# Editing a nanobody against a HicB family antitoxin

The target is a bacterial HicB family antitoxin from a type II toxin-antitoxin system.

Target sequence: MNKVPQLTAVIEREGDSYVSTCQELDIVSQGDTVEGARENLVEAVEGFLEVASQSEIRRRLKKET

Starting nanobody, numbered sequentially like the target: EVQLVESGGGLVQPGGSLTLSCAASGFTVKNLLSAWYRQAPGKKRELVAGIDSGGVTNYMDSVKGRFTISRDNAKNSVYLQMNSLRAEDTAVYYCATLLPYPSPGTPRRITKRLWGQGTLVTVSS

All structures and outcomes here are computed predictions rather than measurements.

(1) Asp52Tyr replaces a CDR2 aspartate that hydrogen-bonds to target Ser53 and lies against the like-charged target Glu56. Carrying this edit, the binder is predicted to attach far less firmly, so the starting design remains the template, the best design so far. No reliable bound arrangement emerges, but the aromatic ring may be too large for this site.

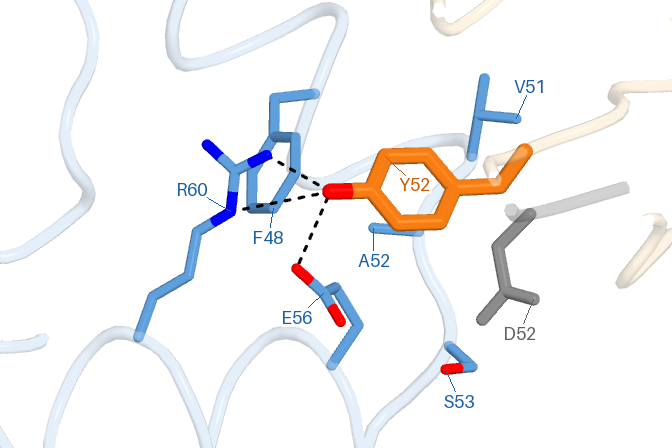
Asp52Tyr, with the old side chain gray, the new one orange and target residues, including Ser53 and Glu56, blue. Here and below, any dashes link polar atoms that lie close in one sampled model; the text counts only contacts that most of the models share.

(2) Leu33Tyr + Ser34Lys alters CDR1, where Leu33 rests on target Phe48, Val51 and Ala52, and Ser34 grazes Val51. In this model, the pair appears to leave the binder much worse at binding, and the template stands. Tyr33 keeps the leucine's partners, Lys34 finds no lasting contact, and binder Asp52 loses part of its hold on target Ser53 and Glu56. The long, charged lysine may be hard to accommodate, although this variant alone cannot separate the edits.

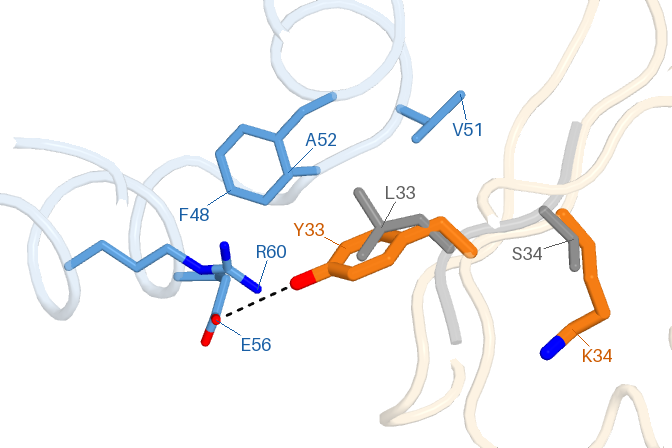
Leu33Tyr + Ser34Lys, shown with target Phe48, Val51 and Ala52.

(3) Leu98Ser + Arg113His changes two CDR3 residues: Leu98 touches target Phe48, and Arg113 forms salt bridges with target Glu43 and Glu50. With both edits, predicted affinity falls steeply, and neither is kept. The model cannot place the binder with confidence. Giving up a hydrophobic side chain and a dependable positive charge together probably removes too much support.

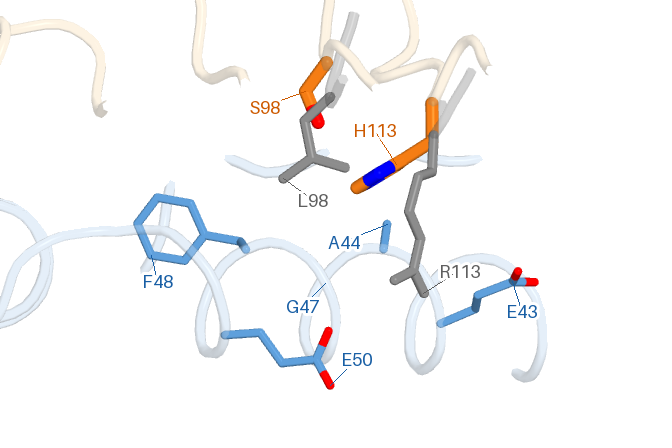
Leu98Ser + Arg113His, shown with target Glu43, Phe48 and Glu50.

(4) Leu99Tyr enlarges a CDR3 residue that has no persistent contact with the target. The variant brings no clear predicted gain or loss and is set aside. Binder Ile110 picks up a contact with target Gln30, but the tyrosine itself stays unengaged, which suggests that this side chain contributes little to the interface.

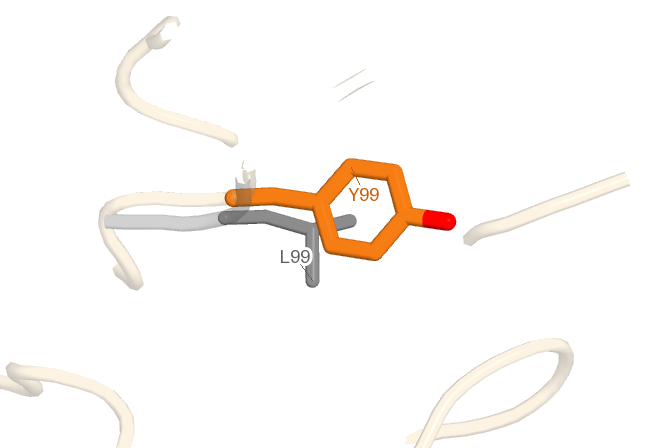
Leu99Tyr, with no target residue near enough to draw.

(5) Asp52Lys + Arg108Ser removes the aspartate beside target Ser53 and Glu56, along with a CDR3 arginine that pairs with target Glu14 and leans on Val28. Per the model, the combination probably lowers affinity sharply, so the template is unchanged. No dependable complex is available to inspect. Lysine might seem a natural partner for Glu56, but its length, the loss of the arginine, or both could outweigh any attraction.

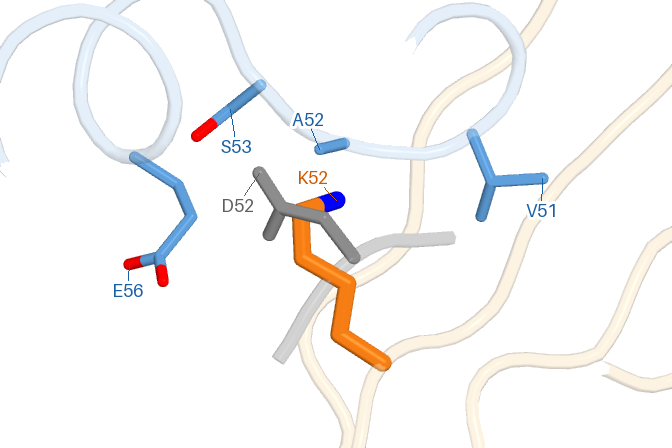
Asp52Lys, shown with target Val51, Ala52, Ser53 and Glu56.

(6) Ser53Met replaces the binder's own Ser53, in CDR2, which hydrogen-bonds to target Glu56 through both backbone and side chain. Carrying it, the binder is expected to attach less firmly, and the edit is dropped. Methionine lies against Glu56 without either bond. A nonpolar chain is plausibly a poorer neighbor for a carboxylate than a small hydroxyl group.

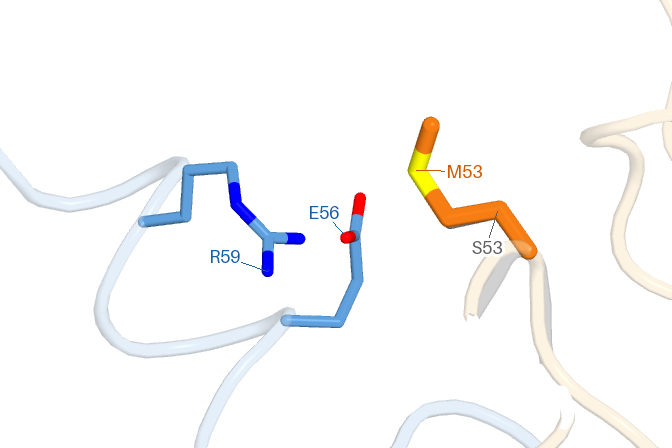
Ser53Met, shown with target Glu56 and Arg59.

(7) Pro100Arg replaces a CDR3 proline that makes no lasting target contact. In this model, the edit appears to leave the binder better at binding, and the variant becomes the template. Arg100 forms a salt bridge with target Asp26, while binder Leu98 gains contact with target Gly47. The new charge pair seems to outweigh any repulsion from nearby target Arg60, and removing proline may also let the loop settle differently.

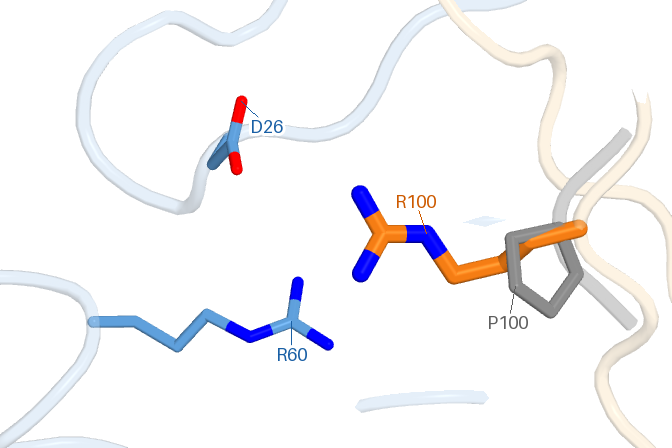
Pro100Arg, shown with target Asp26 and Arg60.

(8) Ala35Ser + Thr111Val changes a CDR1 alanine that skims target Val51 and a CDR3 threonine that touches target Ile27 and Ala44 and bonds backbone to backbone with Val28. With these edits, computed affinity falls, and the template stays. Both new residues keep the old contacts, although binder Leu98 leaves target Gly47. So small a change in contacts does not clearly explain the result or single out either edit.

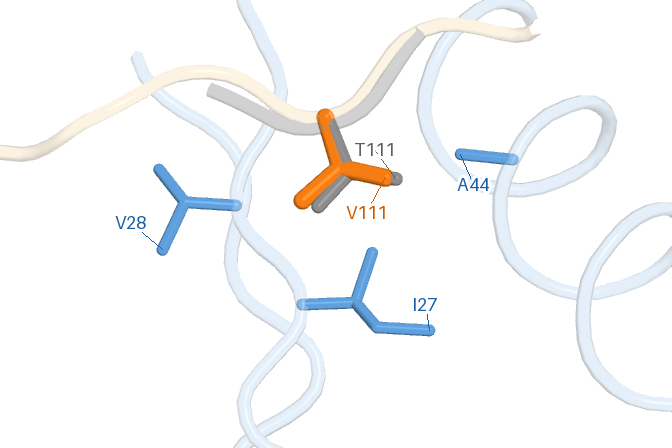
Thr111Val, shown with target Ile27, Val28 and Ala44.

(9) Leu98Phe + Ile110Leu acts on CDR3, where Leu98 meets target Gly47 and Phe48, and Ile110 lies along target Val28, Ser29 and Gln30. The variant is predicted to bind far worse and is dropped. Leu110 keeps the same partners and Phe98 additionally reaches target Val51, but binder Thr111 and Arg113 lose their packing against target Ala44 and Glu43, respectively. Binder Asp52 also loses a hydrogen bond. The larger ring may push its neighbors off the target helix, though the altered branching at 110 could contribute.

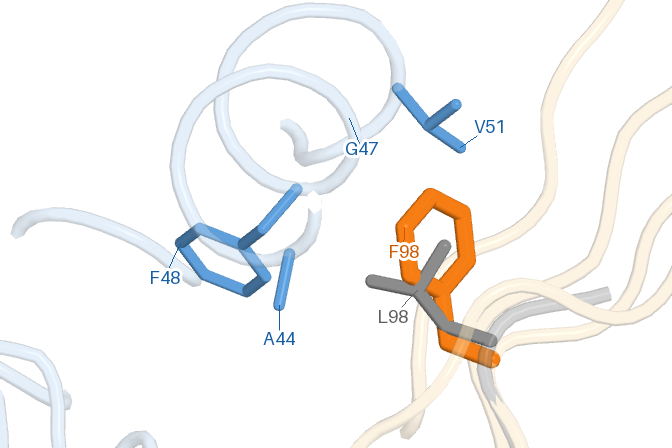
Leu98Phe, shown with target Ala44, Gly47, Phe48 and Val51.

(10) Leu98His edits only the leucine that sits against target Gly47 and Phe48. Per the model, it probably lowers affinity, and leucine is retained. Histidine still meets Gly47 but no longer Phe48, suggesting that a polar ring fits this hydrophobic patch less well than an aliphatic side chain.

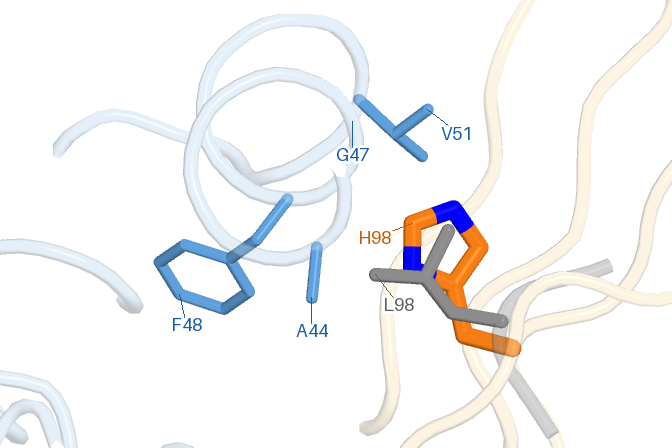
Leu98His, shown with target Ala44, Gly47, Phe48 and Val51.

(11) Arg113Glu reverses the charge of the residue that bridges target Glu43 and Glu50. Carrying this edit, the binder is predicted to attach much less firmly, so the arginine stays. Glu113 loses the salt bridges and only brushes target Gly47, from which binder Leu98 also withdraws. Repulsion from the acidic face of the helix probably compounds the lost attraction.

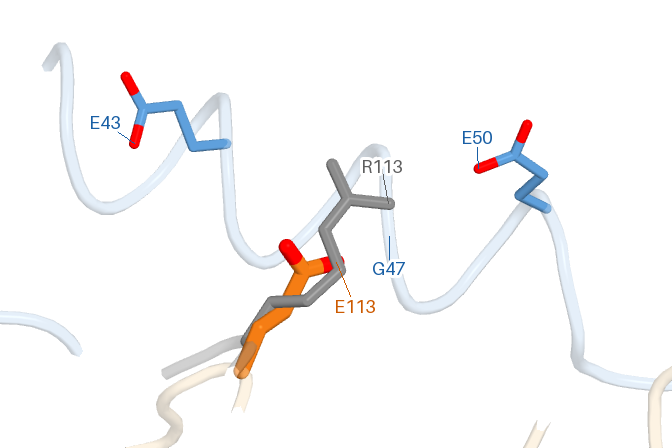
Arg113Glu, shown with target Glu43, Gly47 and Glu50.

(12) Gly50Phe adds a ring to a CDR2 position in only glancing contact with target Val51. In this model, the edit appears to leave the binder far worse at binding, and it is discarded. The complex is too uncertain to supply contacts. Glycine may simply leave room that the target helix or neighboring binder side chains need.

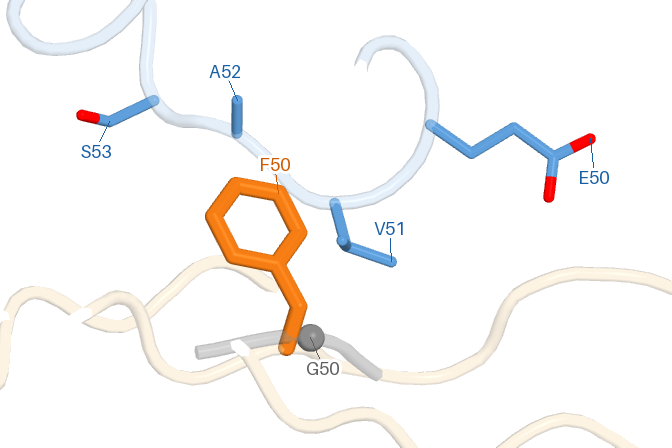
Gly50Phe, shown with target Glu50, Val51, Ala52 and Ser53.

(13) Val56Phe enlarges a CDR2 residue that rests against target Ser53. With this edit, modelled affinity stays about where it was, and the template keeps valine. Phenylalanine touches the same serine and gains no partner, so the position seems to have space for a ring but little use for one.

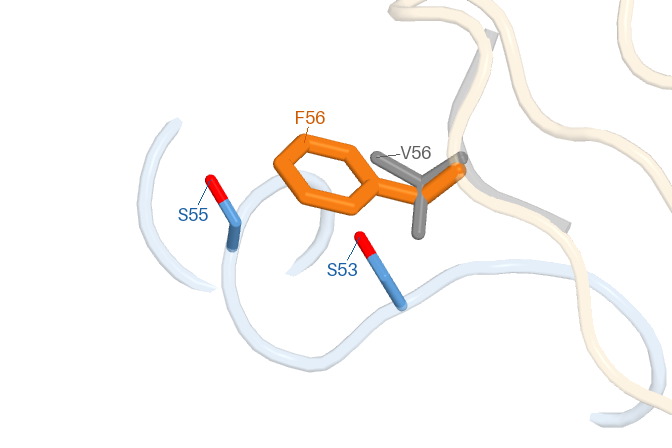
Val56Phe, shown with target Ser53 and Ser55.

(14) Asp52Tyr + Arg100Tyr replaces the aspartate bonded to target Ser53 and the arginine paired with target Asp26. The variant is predicted to bind much worse and is dropped. It yields no trustworthy binding geometry. Asp52Tyr was already very costly alone and may be enough to account for this, leaving the effect of Arg100Tyr unknown.

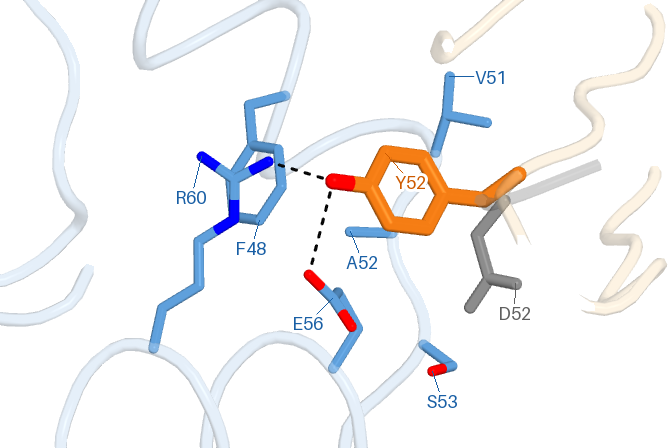
Asp52Tyr, shown with target residues including Phe48, Ser53 and Glu56.

(15) Thr28Ser trims a methyl group from a CDR1 residue with no stable target partner. Per the model, the edit probably does not alter affinity appreciably, and it is not carried forward. Serine is equally unengaged, consistent with a conservative change outside the interface.

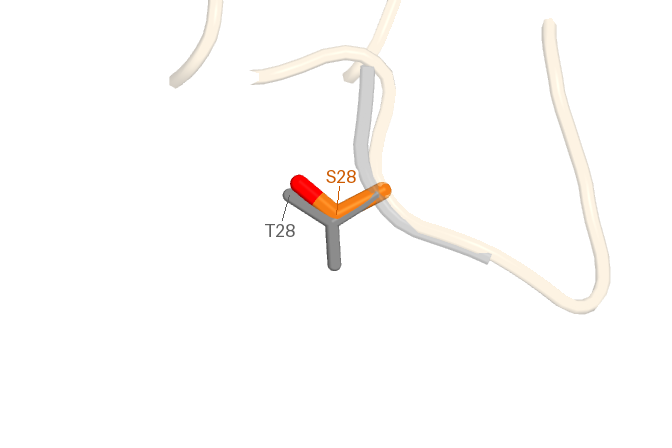
Thr28Ser, with no target residue close enough to show.

(16) Pro102Ser + Thr106Ile changes a CDR3 proline without a regular target contact and a threonine that touches target Val19. Carrying both, the binder is expected to attach more firmly, and this variant becomes the template. Ser102 finds no lasting partner, whereas Ile106 covers target Gln30 as well as Val19. Isoleucine may pack better on these strands, but a loop freed of its proline could also help, so the gain belongs to the pair.

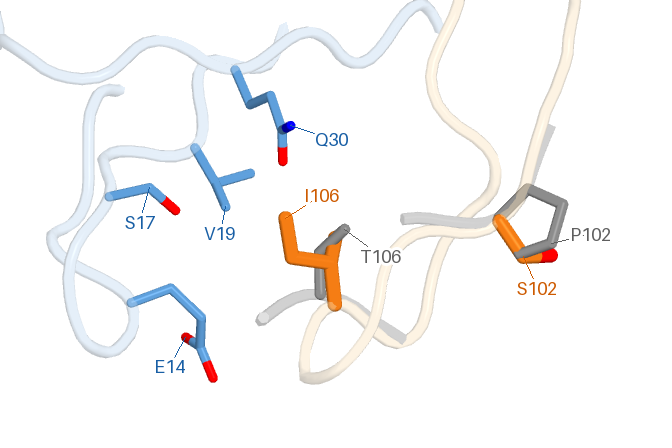
Pro102Ser + Thr106Ile, shown with target Glu14, Ser17, Val19 and Gln30.

(17) Arg109Pro + Ile110Tyr alters CDR3 neighbors: Arg109 grazes target Val28, and Ile110 lies on target Val28 and Ser29. In this model, the pair appears to leave the binder worse at binding, and neither edit is kept. Those contacts persist, but binder Ser103 loses a hydrogen bond to target Gln30. The rigidity of proline or the bulk of tyrosine may shift the loop.

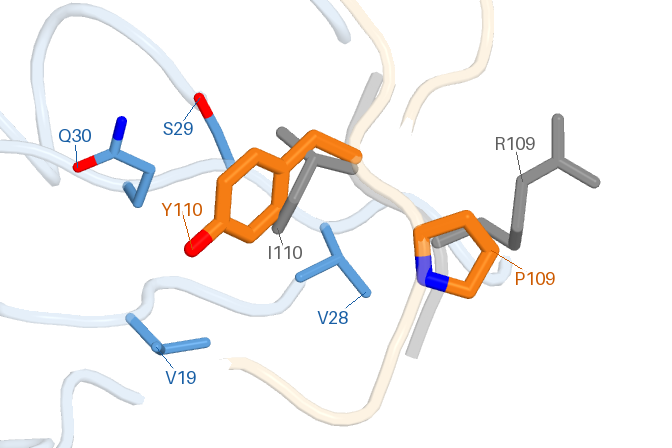
Arg109Pro + Ile110Tyr, shown with target Val19, Val28, Ser29 and Gln30.

(18) Leu33Tyr, now alone, replaces the leucine against target Phe48, Val51 and Ala52. With this edit, predicted affinity rises, and the variant becomes the template. Tyrosine keeps the same partners, while new hydrogen bonds join binder Asn58 to the backbone of target Glu50 and binder Tyr101 to target Gln30. Binder Asp52 gives up its bonds to target Ser53 but also escapes the like charge of Glu56. The ring may seat the binder a little differently on the helix. The result also points to Ser34Lys as the likely liability in variant 2, although the template has since changed.

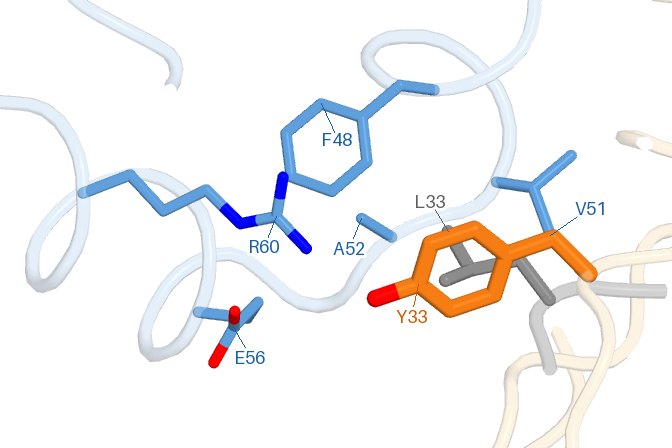
Leu33Tyr, shown with target Phe48, Val51 and Ala52.

(19) Arg109Leu removes the charge from a CDR3 residue that only skims target Val28. The variant shows no clear predicted gain or loss, so the template stands. Leucine makes the same marginal contact, suggesting that the charge here matters little.

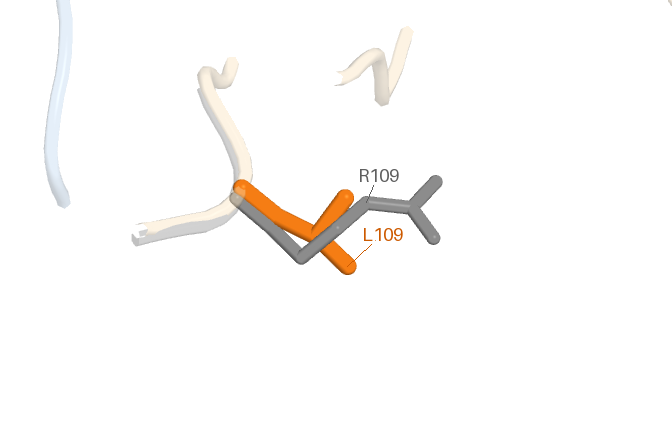
Arg109Leu, with no target residue near enough to draw.

The best design overall is variant 18, which carries Leu33Tyr + Pro100Arg + Pro102Ser + Thr106Ile. It is predicted to bind far better than the starting nanobody, with a confidently modelled interface.

Final sequence: EVQLVESGGGLVQPGGSLTLSCAASGFTVKNLYSAWYRQAPGKKRELVAGIDSGGVTNYMDSVKGRFTISRDNAKNSVYLQMNSLRAEDTAVYYCATLLRYSSPGIPRRITKRLWGQGTLVTVSS

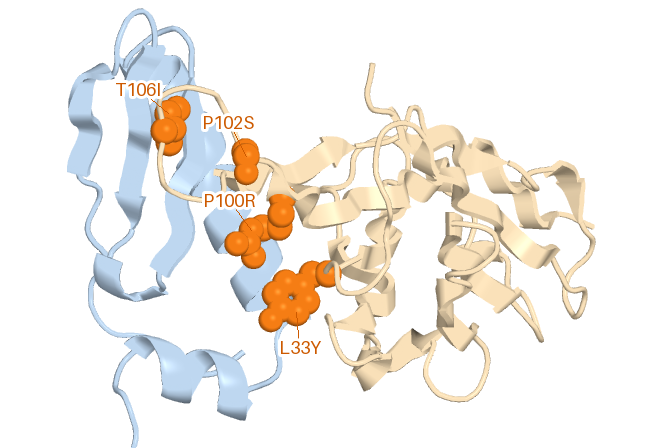
The whole final complex, with the target pale blue, the binder pale orange and the side chains that differ from the start as orange spheres.

The predictions favor a binder that matches both the hydrophobic and the acidic parts of the target helix. Tyrosine at binder position 33 and leucine at 98 cover the patch formed by target Gly47, Phe48, Val51 and Ala52. Position 113 favors a long, positive side chain: its arginine pairs with target Glu43, Glu46 and Glu50 in the final model. Binder Tyr37, Leu47, Asn58 and Trp115 add contacts to the same helix, though no variant tests them.

Along the target strands, the favored CDR3 bonds to the backbone of target Val28 through Thr111, lays Ile106 and Ile110 over target Val19, Ser29 and Gln30, and offers Gln30 hydrogen bonds from Tyr101 and Ser103. The evidence for Ile106 comes only in combination with Ser102. Positive charge near target Asp26 also appears useful. Arg100 supplies that salt bridge when first introduced, while Arg108 does so in the final model.

The predictions disfavor a negative charge at binder position 113, histidine at 98, methionine at 53 and aromatic bulk at 50 or 52. Lysine at 34 and serine or phenylalanine at 98 are suspect, but appear only in paired edits. The single edits at binder positions 28, 56, 99 and 109, where the new side chain finds no new partner, leave predicted binding about the same.